Engineer: The target is secreted effector protein pipB2 from Escherichia: MIRIDFVTDDVLYLDTDSLIGWDFSGMNLHHAIFDGMCLDGARFNDAHLRNISFITSSLIGADLSSAALMCAWLNHADLTNCNFYQSRPIAADFRHSRLCGADFTAADLRGANFAGTDLQNVCFNGVHYDKRTIWPAAFEPKKRGAVLLD

The starting minibinder is: KPKERDFQDFALTEEEFIEEVKLMIKKGERKAKEYGGEDLAIFKSGLAIFITLYKGFVAFKKANQ

The predicted pose of the binder on its target:
């Protein structure tokens, strides 16, 4: 049985010994704390993940498509091959995360922080960002298909 | 131009918004204690972005009512 804590002091118990490939799709997990957990291949598609914490977690190959990720903490996470298609990580913290192979197609990146990341092998087609979005040095989002919002 | 879907994550009542700010502050204080001052500055920036975008939602609703 795995225990998930929330900033609200709520607790969720899952009847499993592993979260690898676990199905959280569509769930309301606002403020949940997954720090340091292995969530490889987990499904968070369409989930409500406002202010969720994934600090130092592994999310290799996880599906976060269409997830509401406003103010999510993803710093130092392994997000290799993660699916962010149409996700909304507005003001999310991606600092120092691994993002090789991640797909942000059509995501809303207003205010997101990508400092300390390598975005060479990341898809940004149709992404929206704004003047608050922080990109790593020498990154040119418009050349990668991202659209600046006023 | 702003669209309704640009604000789907900000469609909160004033009371719900206040509660979210309180929870974001609680998390930021916990993380600043654990990770130090740099994370506090980034937390304050993220909170300011959330507040700014919520104000945009309120203005959008007024302009379209």
């Amino acid at each position: 049985m795995i225990r998930i804590d929330f900033v609200t002091d709520d607790v969720l118990y899952l009847d499993t010994d592993s979260l690898i490939g676990w199905d959280f799709s569509g769930m309301n997990l606002h403020h949940a704390i997954f720090d340091g957990m292995c969530l490889d291949g987990a499904r968070f598609n369409d989930a409500h993940l406002r202010n969720i914490s994934f600090i130092t977690s592994s999310l290799i190959g996880a599906d976060l498509s269409s997830a509401a990720l406003m103010c999510a903490w993803l710093n130092h996470a392994d997000l290799t091959n993660c699916n962010f298609y149409q996700s909304r990580p507005i003001a999310a913290d991606f600092r120092h995360s691994r993002l090789c192979g991640a797909d942000f197609t059509a995501a809303d990146l207003r205010g997101a922080n990508f400092a300390g990341t390598d975005l060479q092998n990341v898809c940004f087609n149709g992404v929206h960002y704004d003047k608050r979005t922080i990109w790593p040095a020498a990154f040119e989002p418009k050349k990668r298909g991202a659209v600046l919002l006023d | 131009k702003p669209k309704e879907r640009d604000f789907q994550d900000f469609a909160l009542t004033e009371e719900e918004f206040i509660e979210e700010v309180k929870l974001m502050i609680k998390k930021g204080e916990r993380k600043a204690k654990e990770y130090g001052g740099e994370d506090l500055a980034i937390f304050k920036s993220g909170l300011a972005i959330f507040i700014t975008l919520y104000k945009g939602f309120v203005a959008f609703k007024k302009a379209n009512q």

Analyst: All structures and binding effects here are inferred by computation rather than observed.

Engineer: How does binder mutation E20I rank against the start?

Analyst: Level with it in the predictions, so the start remains the incumbent. Isoleucine still rests against target R50 but loses glutamate's salt bridge to it and hydrogen bond to target H31. Those bonds seem dispensable, or are offset as binder M24 meets target N51.

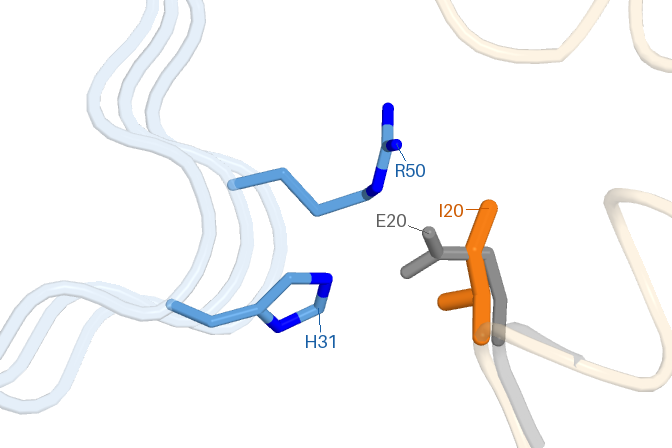
E20I beside target H31 and R50, with the old side chain gray, the new one orange and target residues blue. These views use one predicted model apiece and draw its polar contacts as dashes; the text follows the consensus of the predictions, so the two can differ.

Engineer: Do Q8N, L23P, K26Q and I42F together improve binding?

Analyst: No, they are a large predicted regression, with no reliable placement of the binder. In the incumbent, L23 lies against target T8 and H31, and K26 pairs with target D9. Proline may disrupt the first helix, but this round cannot separate the mutations.

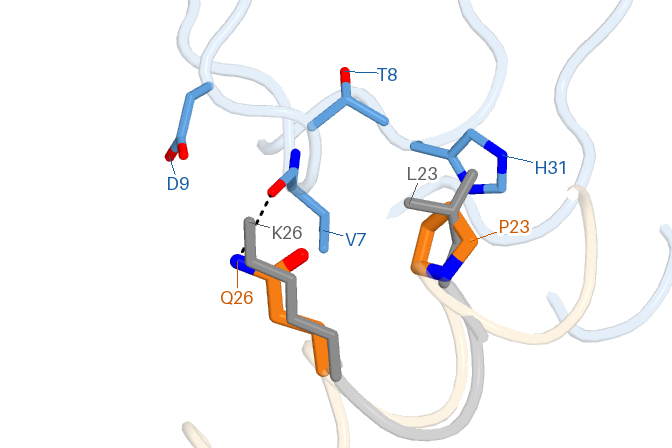
L23P and K26Q near target V7, T8, D9 and H31.

Engineer: Could L12F give a tighter hold?

Analyst: Yes, the modelled hold is tighter, and this becomes the incumbent. The loop leucine has no lasting target contact, whereas phenylalanine reaches target R50, plausibly because a broad ring suits arginine's flat end. Binder K3 also gains a salt bridge to target D108, while binder D6, Q8 and F10 lose contacts.

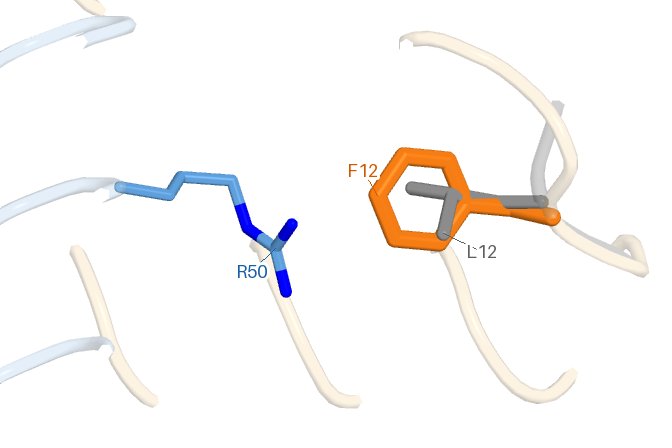
L12F beside target R50.

Engineer: Which binds more strongly, the incumbent or a variant with D9Q, F12D and L23H?

Analyst: The incumbent, by a wide predicted margin. The variant gives up binder D9's charge pairing with target R88, the ring against target R50 and the leucine against target T8 and H31. Its placement is too uncertain to read new contacts.

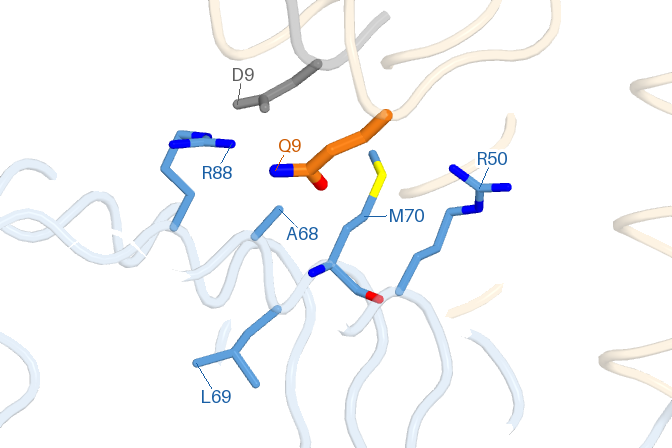
D9Q near target R50, A68, M70 and R88.

Engineer: Is F12Q alone beneficial, detrimental or neutral?

Analyst: Strongly detrimental, as computed, so F12 stays. Glutamine fails to keep the contact with target R50, and binder K3 leaves target D108 and R110. This supports the idea that the ring anchors the loop.

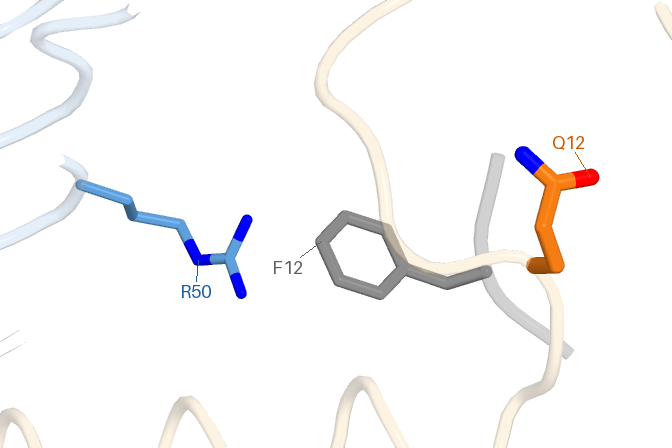
F12Q beside target R50.

Engineer: Does K31V raise, lower or preserve binding?

Analyst: It raises predicted binding and is kept. Valine in the first helix retains contact with target W73, while the salt bridge to target D35 passes from binder K31 to K27. A compact nonpolar group may suit the tryptophan, with a neighbor supplying the charge.

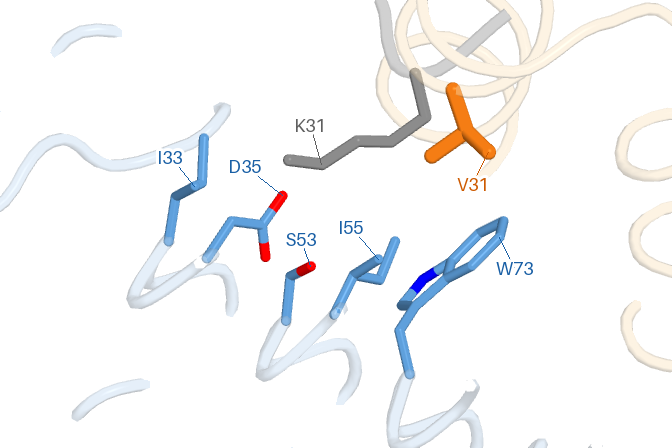
K31V among target I33, D35, S53, I55 and W73.

Engineer: Where does L53D rank against the incumbent?

Analyst: Below it in predicted binding. Leucine in the second helix only grazes target I90, R110 and D130, while aspartate forms a salt bridge with target R132. That looks favorable, so the contacts do not explain the loss.

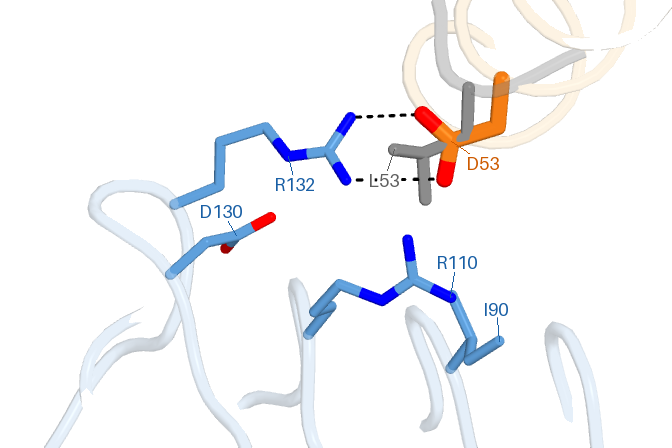
L53D near target I90, R110, D130 and R132.

Engineer: Are M24R, Y35I and F50I an improvement?

Analyst: No, a large computed regression. Methionine lies against target R50, N51 and C71; arginine hydrogen-bonds to the latter two but leaves R50, perhaps through charge repulsion. Binder I35 also keeps little of tyrosine's contact with target I55, while binder I50 still meets target C71. The blame cannot be assigned to one mutation.

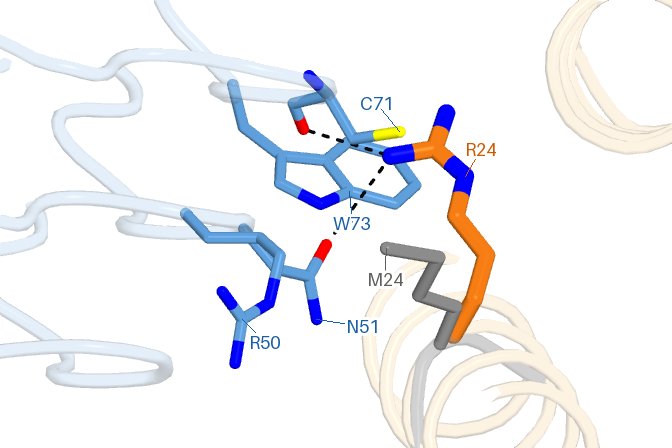
M24R among target R50, N51, C71 and W73.

Engineer: Could V31A tighten the hold?

Analyst: Yes, a tighter hold is predicted, and alanine is carried forward. Both side chains touch target W73, so a small one seems sufficient here, though the contacts leave the gain unexplained.

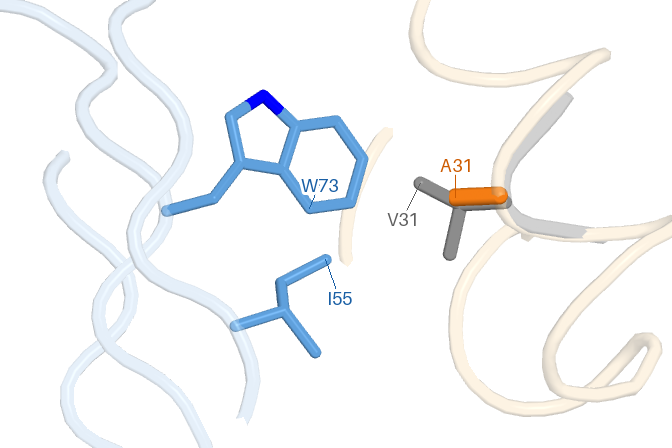
V31A beside target I55 and W73.

Engineer: Which is stronger, G46L or the incumbent?

Analyst: The incumbent is expected to bind more strongly. Glycine sits at the fringe of target C71 and A91, while leucine presses against target A91 and D93. Crowding a charged group with a nonpolar one may cost something, and binder K3 also loses its salt bridge.

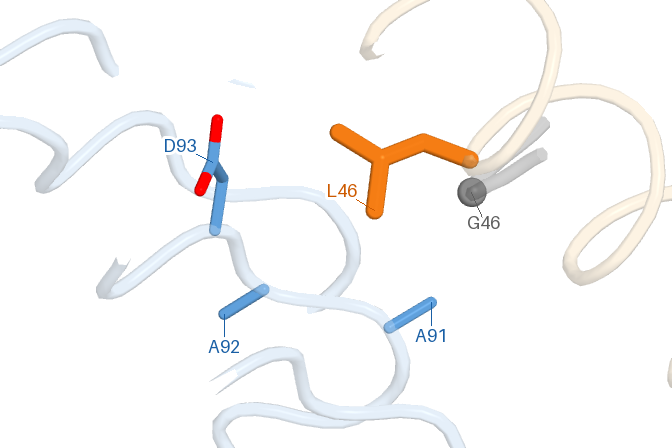
G46L near target A91, A92 and D93.

Engineer: What label fits D9N, L23V, Y35F and L53Q together?

Analyst: Severely detrimental in the predictions, with no trustworthy bound arrangement. The mutations remove the charge facing target R88, shorten the side chain against target T8 and H31, and delete the tyrosine hydroxyl near target D35. Glutamine also replaces a marginal leucine contact. Any of these could contribute.

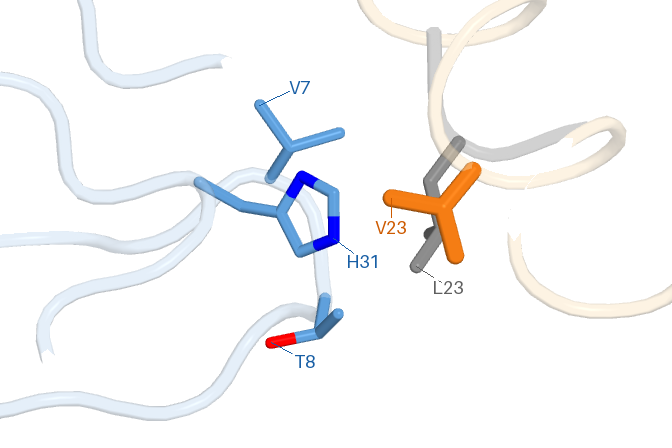
L23V near target V7, T8 and H31.

Engineer: What do D9R, K26Y, G28D and D39Q do to binding?

Analyst: They sharply lower predicted binding, and the binder's position becomes uncertain. The side chains that form salt bridges with target R88, D9 and R95 are all replaced. Binder R9 may repel target R88, and binder D28 may crowd target W73, but neither effect is isolated.

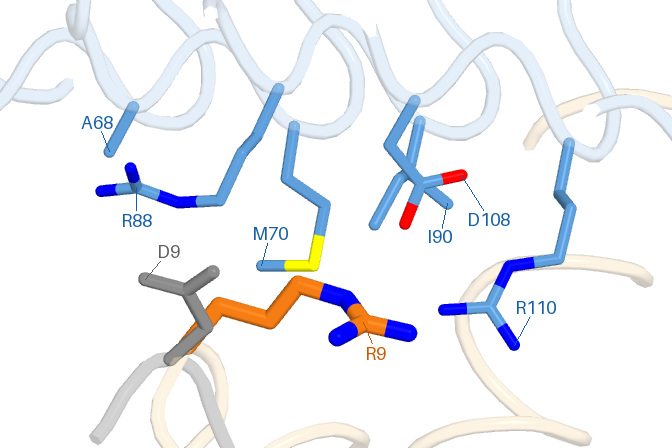
D9R near target M70, R88, D108 and R110.

Engineer: How should T52S rank?

Analyst: Level with the incumbent, as modelled, so threonine stays. Serine turns a glancing contact with target R132 into a hydrogen bond, which may merely replace one with water.

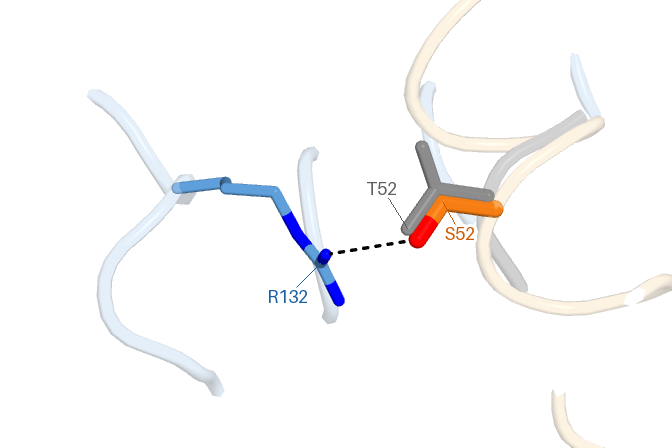
T52S beside target R132.

Engineer: Does D39N improve binding?

Analyst: No, predicted binding is neither better nor worse, and the incumbent stands. The salt bridge to target R95 becomes a hydrogen bond, suggesting that a neutral polar partner is enough.

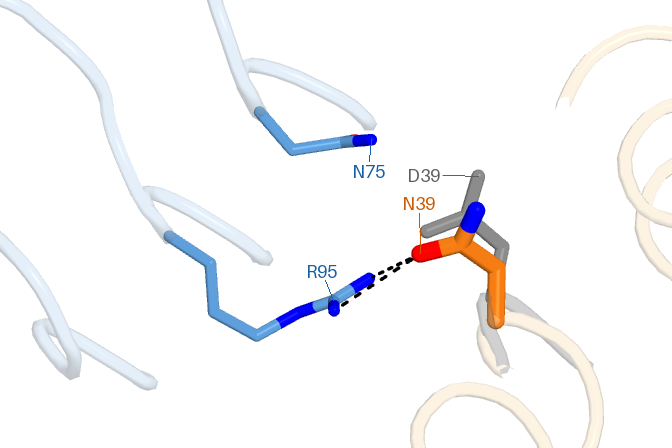
D39N near target N75 and R95.

Engineer: Could D6E, F12L, E38L and T52S give a firmer grip?

Analyst: No, the computed grip is looser. Binder L12 only skims target R50, E6 trades aspartate's salt bridge with target R110 for a backbone hydrogen bond, and L38 loses a faint contact with target R95. T52S is neutral alone. Losing the ring is a plausible cause, given the earlier rounds at that position.

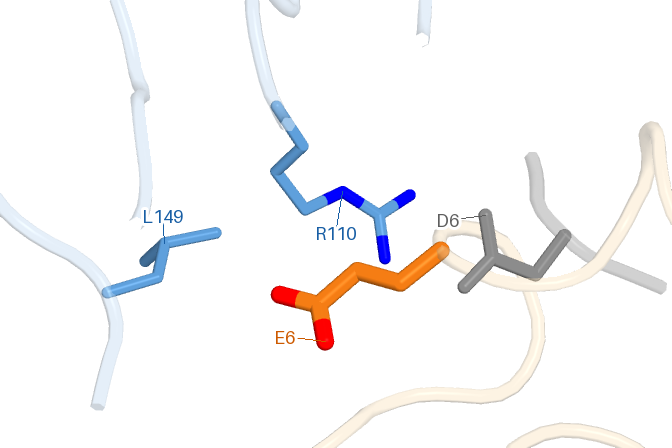
D6E with target R110 and L149.

Engineer: Which binds more strongly, the incumbent or a variant with K27N, D39N, F43L and G46L?

Analyst: The variant is predicted to be stronger and becomes the incumbent. Binder N27 gives up lysine's salt bridge to target D35 and hydrogen-bonds to the backbone and side chain of target N51. Binder N39, L43 and L46 all meet target W73. G46L hurts alone, but here the leucine faces target C71 and W73 instead of A91 and D93, possibly a better nonpolar setting. The credit belongs to the whole set.

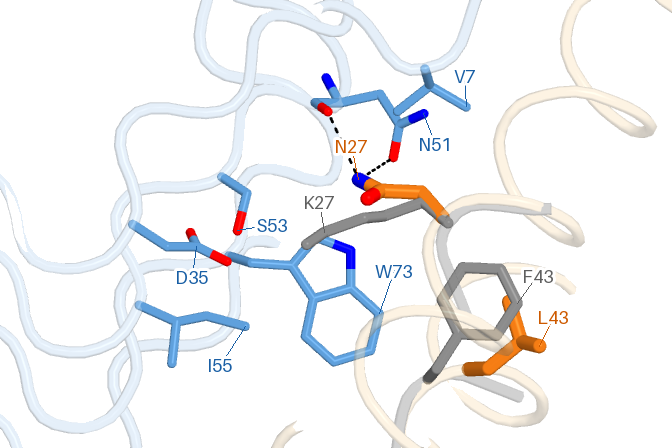
K27N and F43L near target V7, D35, N51 and W73.

Engineer: Are A31V, L53D and F57Y together beneficial, detrimental or neutral?

Analyst: Beneficial in the predictions, and all are kept. Binder V31 adds target I55 to alanine's contact with target W73. Binder D53 swaps weak contacts for a salt bridge with target R132, and neither ring at position 57 steadily touches the target. Valine earlier ranks below alanine, and L53D loses alone, so the surrounding sequence probably matters.

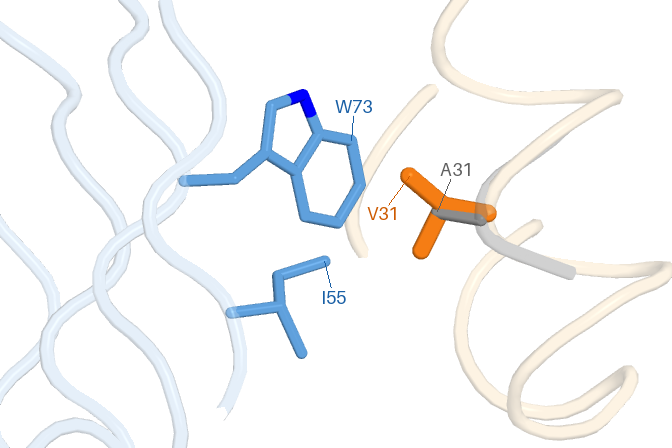
A31V beside target I55 and W73.

Engineer: Which design is best overall?

Analyst: This last one, which is predicted to bind far better than the start. It carries L12F, K27N, K31V, D39N, F43L, G46L, L53D and F57Y: KPKERDFQDFAFTEEEFIEEVKLMIKNGERVAKEYGGENLAILKSLLAIFITDYKGYVAFKKANQ

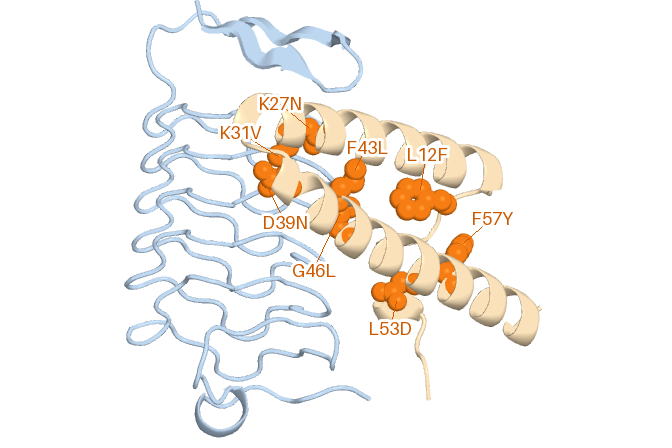
The final complex, with the target pale blue, the binder pale orange and side chains that differ from the start as orange spheres.

Engineer: What does this target want from a binder?

Analyst: The predictions most clearly favor an aromatic ring at binder position 12 against target R50 and a small nonpolar residue at 31 beside target W73. As a set, they favor asparagine at 27 bonding to target N51, a polar residue at 39 for target R95, and leucines at 43 and 46, the latter against target C71 and W73.

They also favor keeping binder D9 opposite target R88, binder K26 opposite target D9, and the packing of binder L23, M24 and Y35, although that evidence comes only from combined mutations. They argue against a polar residue at 12, and probably against proline in the first helix or positive charge facing the target's arginines. Leucine at 46 and aspartate at 53 are favored only alongside other changes, and an added hydrogen bond or salt bridge does not by itself promise stronger predicted binding.